# Mutating a minibinder against Ignicoccus prefoldin subunit beta

The target is prefoldin subunit beta from Ignicoccus.

Target sequence: MSVNLPPKAQNLLAQLQQQQALYENVVQQLTLYQAELNELKRVKSELEKLPDDAEIFRNIGHVLVKTTKQEAIKDVENKIELLEIKLASLKKQEEMIRKEIQRLKEELNKVMGAGAIGGG

Starting binder sequence: SSRRRRGRDRVKITIDYVGGEIIYYVQYPRPPDPEVRRYVLRVLAAFSRVIREEMRDYPGLSISITGEIPEDMSESIEELARRFRRRLRRRL

Predicted complex (target, then binder):
């Protein structure tokens, strides 16, 4: 905290820094989950195109388990659905945090005199 | 043996690492006999070991790799695993 800031400005700056950290975390999660979603959709497309003689294996722990095309597609579809719901929730959080950051920046400008002195 | 196979004598393997899980798709040039199937399964087990070792530091990463191995089993599993490890590291 700056020694020369009014107490209200110090509080707003702390809140802004906290919201910016939350924003960065949410954006990082969005990036990772969007990449995973894109890959799952590609995996589903690959599964749908597999020839009849293709064999599909899942690695579970240290064991290879043979699976069917239909079972693999269903599993991937379920994962896509859950991930889309999670992404929608994260996108709403990102938007809410972005709006709060903007509000805090505007309030901080008023307290620091930039908005009150400059008036436009 | 005096018989020779003309091109396309490769087993195609696609490896998807997504959400911490490994999925293999294996496409044979023709129906495999048991010896070829066992060779492929051993290769997949070796690839799984490599992925487990190399992806330890990248828990959220998703990777897709497609490659081929010889149907005539002319390459050792160790050679295939070493080549796969180098290829995986390039993607990281």
């Amino acid at each position: 905290m700056s020694v020369n800031l009014p107490p209200k400005a110090q509080n707003l700056l702390a809140q802004l820094q906290q919201q910016q950290a939350l924003y960065e975390n949410v954006v990082q999660q969005l990036t990772l989950y969007q990449a995973e979603l894109n890959e799952l959709k590609r995996v589903k497309s690959e599964l749908e195109k597999l020839p009849d003689d293709a064999e599909i294996f899942r690695n579970i722990g240290h064991v290879l388990v043979k699976t069917t095309k239909q079972e693999a597609i269903k599993d991937v579809e379920n994962k896509i659905e859950l991930l889309e719901i999670k992404l929608a929730s994260l996108k709403k959080q990102e938007e809410m945090i972005r709006k709060e950051i903007q509000r805090l920046k505007e309030e901080l400008n008023k307290v620091m005199g930039a908005g009150a002195i400059g008036g436009g | 043996s005096s018989r020779r196979r003309r091109g396309r004598d490769r087993v195609k393997i696609t490896i998807d690492y997504v959400g911490g899980e490994i999925i293999y798709y294996v496409q044979y040039p023709r129906p495999p006999d048991p010896e070829v199937r066992r060779y492929v399964l051993r290769v997949l087990a070796a690839f799984s070991r490599v992925i487990r070792e190399e992806m330890r530091d990248y828990p959220g990463l998703s990777i897709s790799i497609t490659g081929e191995i010889p149907e005539d089993m002319s390459e050792s599993i160790e050679e295939l695993a070493r080549r796969f490890r180098r290829r995986l590291r390039r993607r990281l």

All structures and binding effects described here are predicted by computation, not measured.

## The binder's second strand and its surroundings

Problem: Binder R37, in the first helix, forms a salt bridge with target E55. What does R37->E do?

Solution: The mutant ranks worse, so the starting design remains the running best. E37 puts a negative charge beside target E55, probably turning attraction into repulsion.

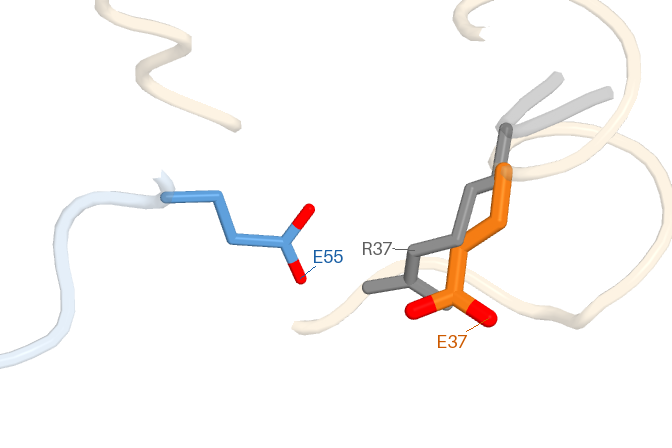
R37->E beside target E55, with the old side chain gray, the new one orange and target residues blue. In every panel, a dashed line is a polar contact in that particular model; a bond that most other predictions lack is treated as absent in the text.

Problem: In the same helix, binder L44 rests against target F57 and L64. How does L44->A fare?

Solution: The calculation strongly disfavors it and finds no reliable bound arrangement. Alanine is probably too short to cover this hydrophobic patch.

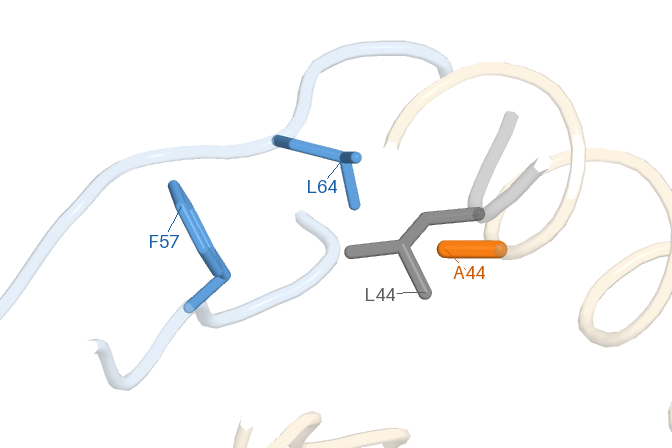
L44->A with target F57 and L64.

Problem: Binder Y24, in the second strand, touches target F57 and L64 and shares a backbone hydrogen bond with F57. Binder I77, in the second helix, makes no lasting target contact. What about Y24->H + I77->P?

Solution: This mutant ranks better and becomes the running best. H24 keeps the backbone bond and adds a hydrogen bond to target N59, while P77 stays out of contact. The new bond may explain the gain, but neither mutation is tested alone.

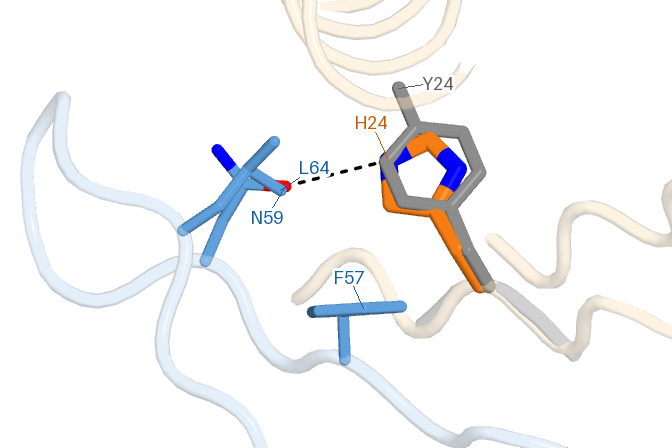
Y24->H with target F57, N59 and L64.

Problem: Binder I22 lies against target N59, and their backbones share a hydrogen bond. What happens with I22->G?

Solution: The ranking hardly moves, and I22 stays. Glycine preserves the backbone bond while several other contacts shift, suggesting that the side chain matters little here.

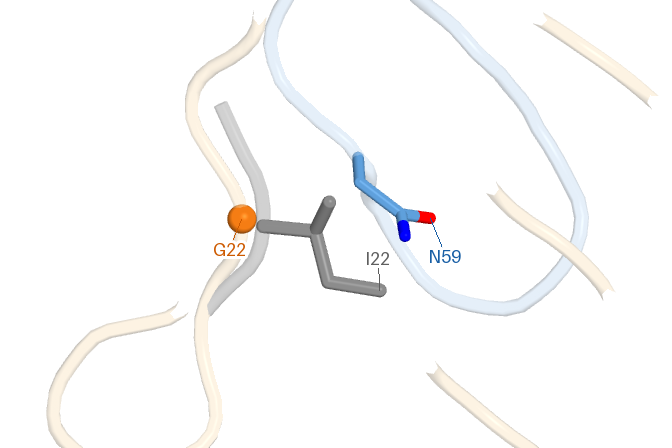
I22->G beside target N59.

Problem: Binder S48, in the first helix, hydrogen-bonds to target N59, the same residue that binder I22 contacts. How does I22->S + S48->L rank?

Solution: It ranks far worse and is dropped. No dependable complex emerges. Since position 22 tolerates glycine, suspicion falls on S48->L, though this mutant cannot separate the two.

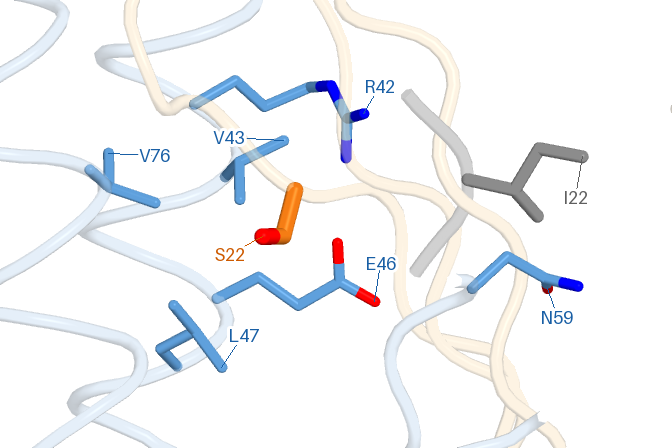
I22->S laid onto the earlier design's pose, with target R42, V43, E46, L47, N59 and V76.

Problem: Binder S76 sits in a loop without any persistent target contact. Does S76->T matter?

Solution: The calculation is essentially indifferent, so S76 is retained. Threonine also stays out of contact, which probably explains why.

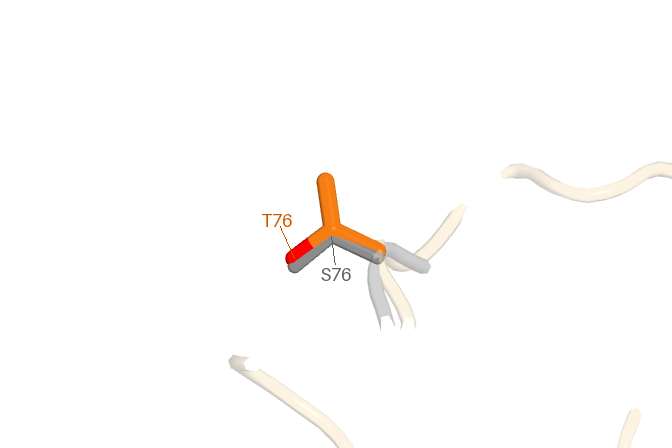
S76->T, with no target residue near enough to draw.

Problem: Binder Y28, in the loop after the second strand, leans on target E55. What does Y28->F do?

Solution: It is strongly disfavored. F28 still touches E55, while binder Y25 loses contact with target E46. The missing hydroxyl might matter, but Y28 makes no hydrogen bond to E55 in the running best, so the contacts leave this large drop unexplained.

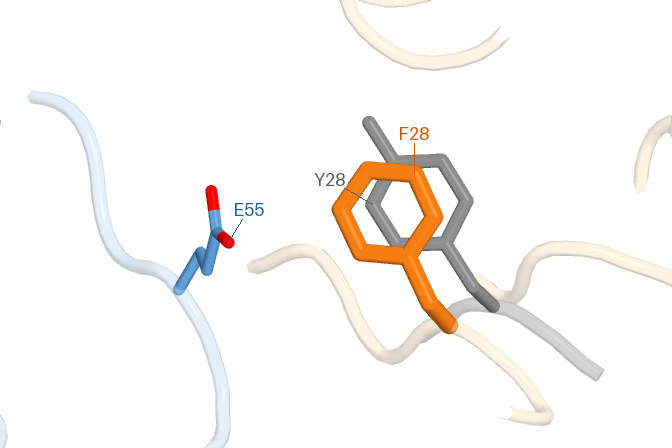
Y28->F beside target E55.

Problem: Binder I23, in the second strand, only grazes target V43, I56 and F57. How does I23->F fare?

Solution: The mutant ranks far worse. F23 reaches target R58, but binder V18 and Y25 lose contact with target E39 and E46, respectively. The ring may disturb how the strands sit against the target helix.

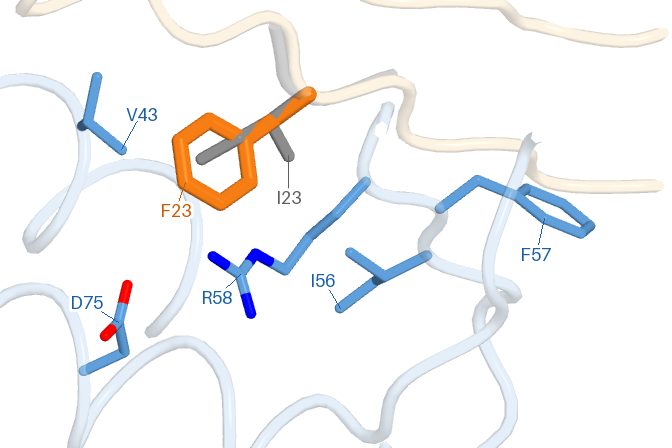
I23->F with target V43, I56, F57, R58 and D75.

Problem: Binder E21 forms salt bridges with target R58 and K79 and lies near target D75, while binder I23 makes only light contact. What follows from E21->N + I23->T?

Solution: The calculation strongly disfavors the pair. N21 merely brushes target K79, and T23 skims target I56, F57 and R58. Losing the salt bridges is a plausible cost, but so is making position 23 more polar.

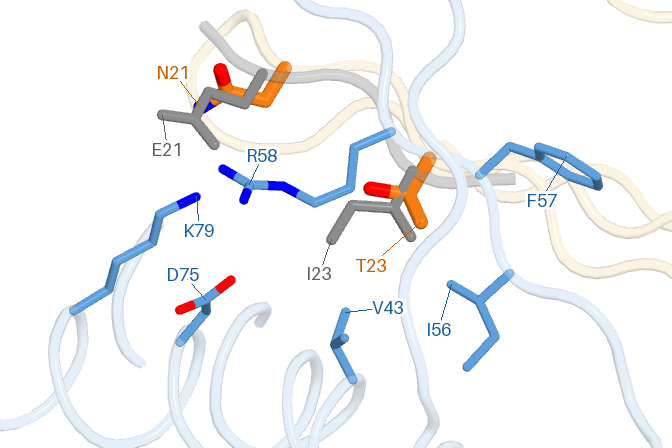
E21->N + I23->T with target V43, I56, F57, R58, D75 and K79.

Problem: Binder S48 hydrogen-bonds to target N59. What does S48->L do by itself?

Solution: It ranks far worse, with no convincing bound model. This mutation alone is enough to account for the earlier result with I22->S + S48->L. Leucine's side chain cannot hydrogen-bond and may also be too bulky here.

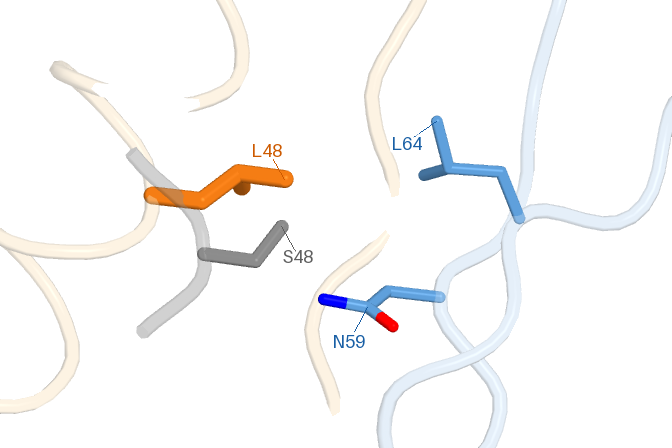
S48->L with target N59 and L64.

Problem: Binder I22 meets target N59 through both packing and a backbone hydrogen bond. How about I22->L?

Solution: The result is a near tie, and I22 stays. Leucine makes the same contacts. Together with the glycine mutant, this suggests that backbone pairing is the position's main contribution.

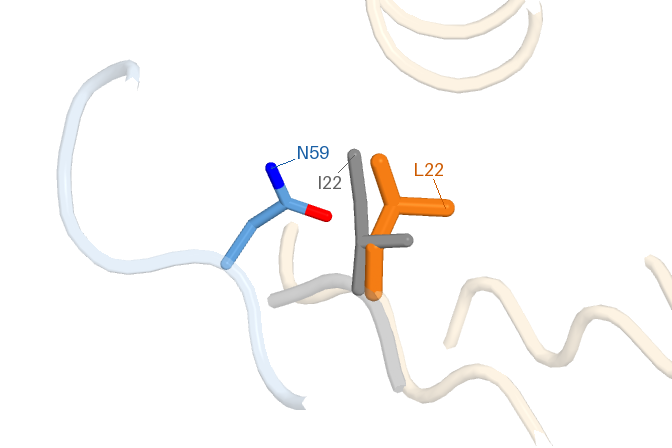
I22->L beside target N59.

## Along the target helix

Problem: Binder V18, in the first strand, touches target E39 and L40. Binder A45, in the first helix, just reaches target L64. What happens with V18->M + A45->L?

Solution: This mutant is heavily disfavored and yields no trustworthy complex. Both side chains grow, so crowding is plausible, but either could be responsible.

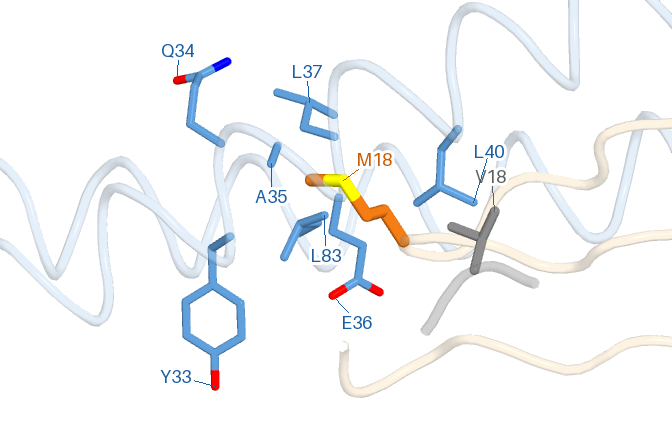
V18->M laid onto the earlier design's pose, with target residues including E36, L37 and L40.

Problem: Binder V18 rests on target E39 and L40, and binder I23 brushes target V43, I56 and F57. How does V18->M + I23->W rank?

Solution: It ranks worse. M18 touches target L40 and V43, and W23 spreads across target I56, R58, T67, A72 and D75. However, binder D16 loses its salt bridge to target R42. The added packing apparently fails to repay what the larger residues disturb.

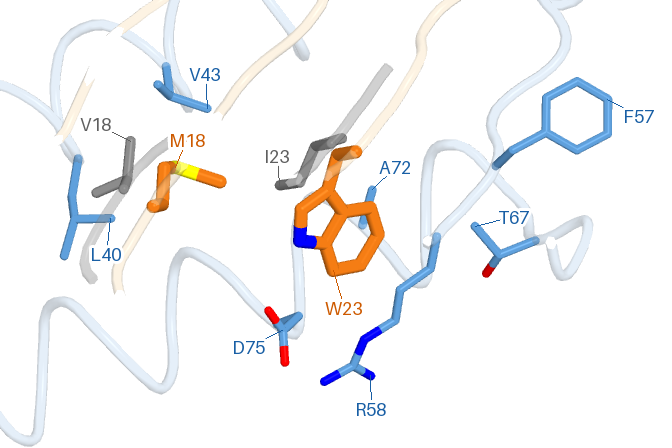
V18->M + I23->W with target L40, V43, F57, R58, T67, A72 and D75.

Problem: Binder D16, in the first strand, forms a salt bridge with target R42, touches target V43 and sits near the like charge of target E46. What does D16->M do?

Solution: The calculation strongly disfavors it. M16 keeps the V43 contact and removes the charge conflict, but gives up the bridge. Despite new hydrogen bonds elsewhere, leaving R42 without this polar partner seems costly.

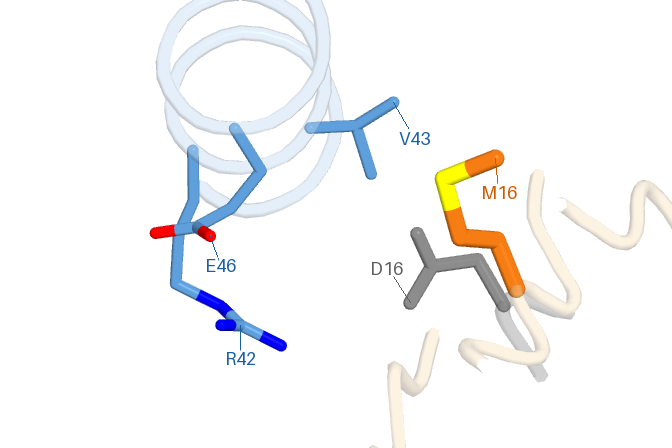
D16->M with target R42, V43 and E46.

Problem: Binder Y25, in the second strand, lies across target E46, L47, L50 and I56. How does Y25->T fare?

Solution: The mutant ranks better and takes over as the running best. T25 touches target L50, and binder D16 no longer sits close to target E46. Threonine's branched side chain suits strands, and its smaller size may let the binder settle more comfortably.

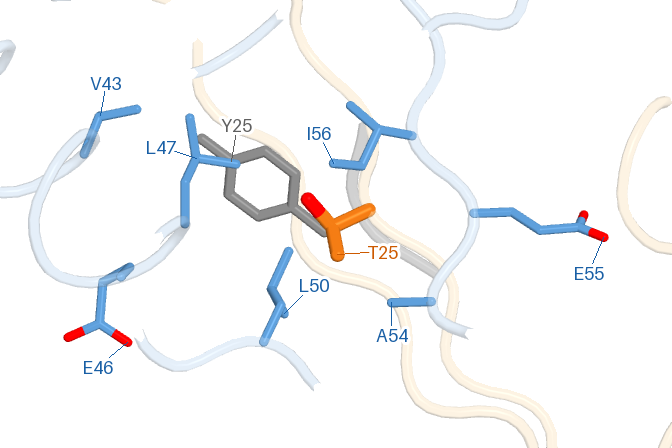
Y25->T with target residues including E46, L47, L50 and I56.

Problem: Binder I23 now makes glancing contact with target V43, I56, F57 and V76. What about I23->A?

Solution: It ranks far worse. A23 only skims target F57 and R58. Since mutants with larger and smaller residues here all lose ground, isoleucine's shape and preference for strands may matter more than its light contacts suggest.

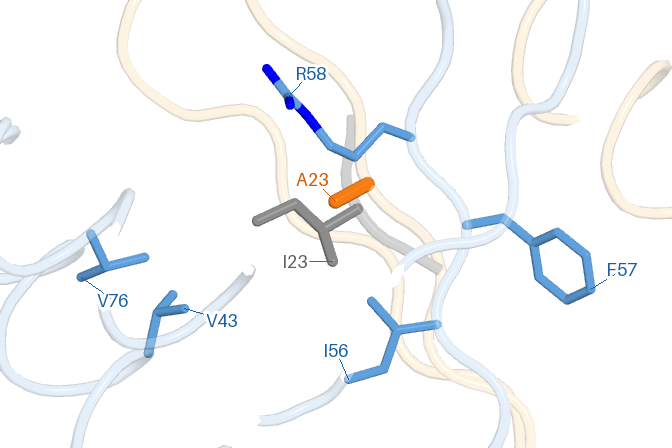
I23->A with target V43, I56, F57, R58 and V76.

Problem: Binder S62, in a loop, sits against target E39. What does S62->N do?

Solution: It is favored by the calculation and joins the running best. N62 still touches E39, with no new interaction to explain the gain.

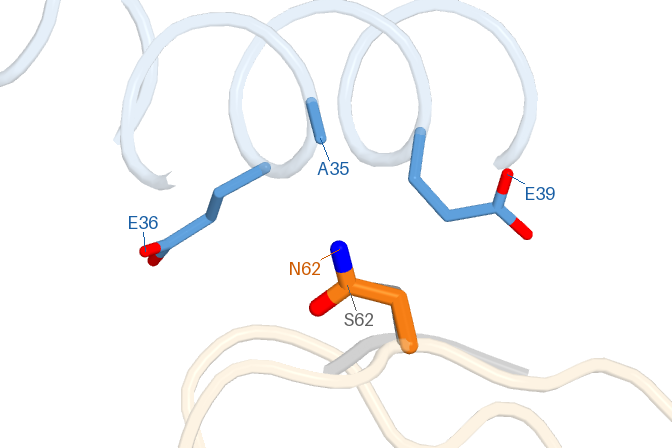
S62->N with target A35, E36 and E39.

Problem: Binder D16 bridges to target R42, touches target V43 and now lies near negatively charged target E39. How does D16->N rank?

Solution: It comes out about level, so D16 stays. N16 hydrogen-bonds to R42 and keeps the V43 contact without repelling E39. Set beside the methionine mutant, this suggests that a polar bond to R42 matters more than the charge itself.

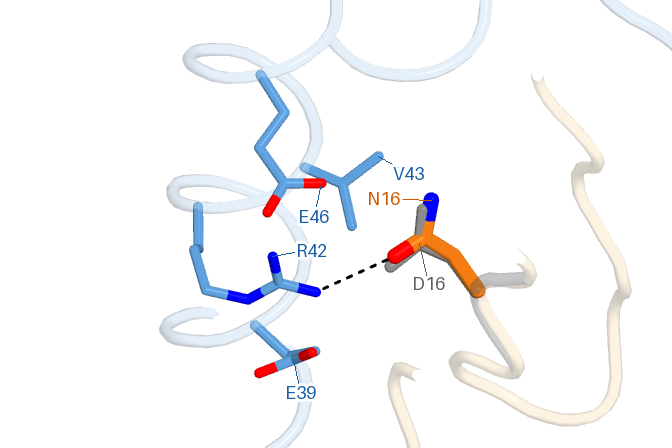
D16->N with target E39, R42, V43 and E46.

## The whole interface

The best design overall carries Y24->H + Y25->T + S62->N + I77->P. It ranks far better than the start, and its interface is predicted with confidence.

Final binder sequence: SSRRRRGRDRVKITIDYVGGEIIHTVQYPRPPDPEVRRYVLRVLAAFSRVIREEMRDYPGLNISITGEIPEDMSESPEELARRFRRRLRRRL

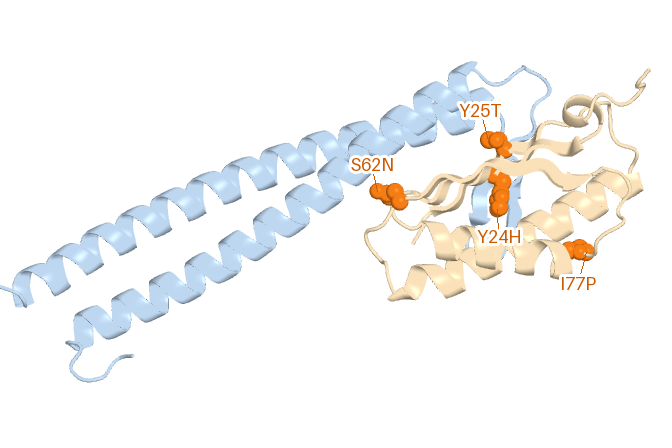
The final complex, with the target pale blue, the binder pale orange and side chains that differ from the start as orange spheres.

The predictions favor a binder strand whose positions 22, 24 and 26 pair backbone to backbone with target N59, F57 and E55. Along that strand, position 22 tolerates glycine or leucine, 23 does best as isoleucine, and 25 prefers compact threonine to tyrosine. Histidine at 24 and glutamate at 21, facing target K79, also look suitable, though the evidence comes from paired mutations.

Around the strand, the calculation favors matching the target's local chemistry: a sizable hydrophobic residue at binder position 44 against target F57, a positive charge at 37 near target E55, a small hydrogen-bonding residue at 48 for target N59, and a polar partner at 16 for target R42. In the binder's loops, it prefers tyrosine at 28 and asparagine at 62.

For predicted binding, the changes to avoid are placing a negative charge at binder position 37, shrinking L44, replacing D16 or S48 with greasy side chains, and enlarging or trimming I23 just because it seems to touch so little.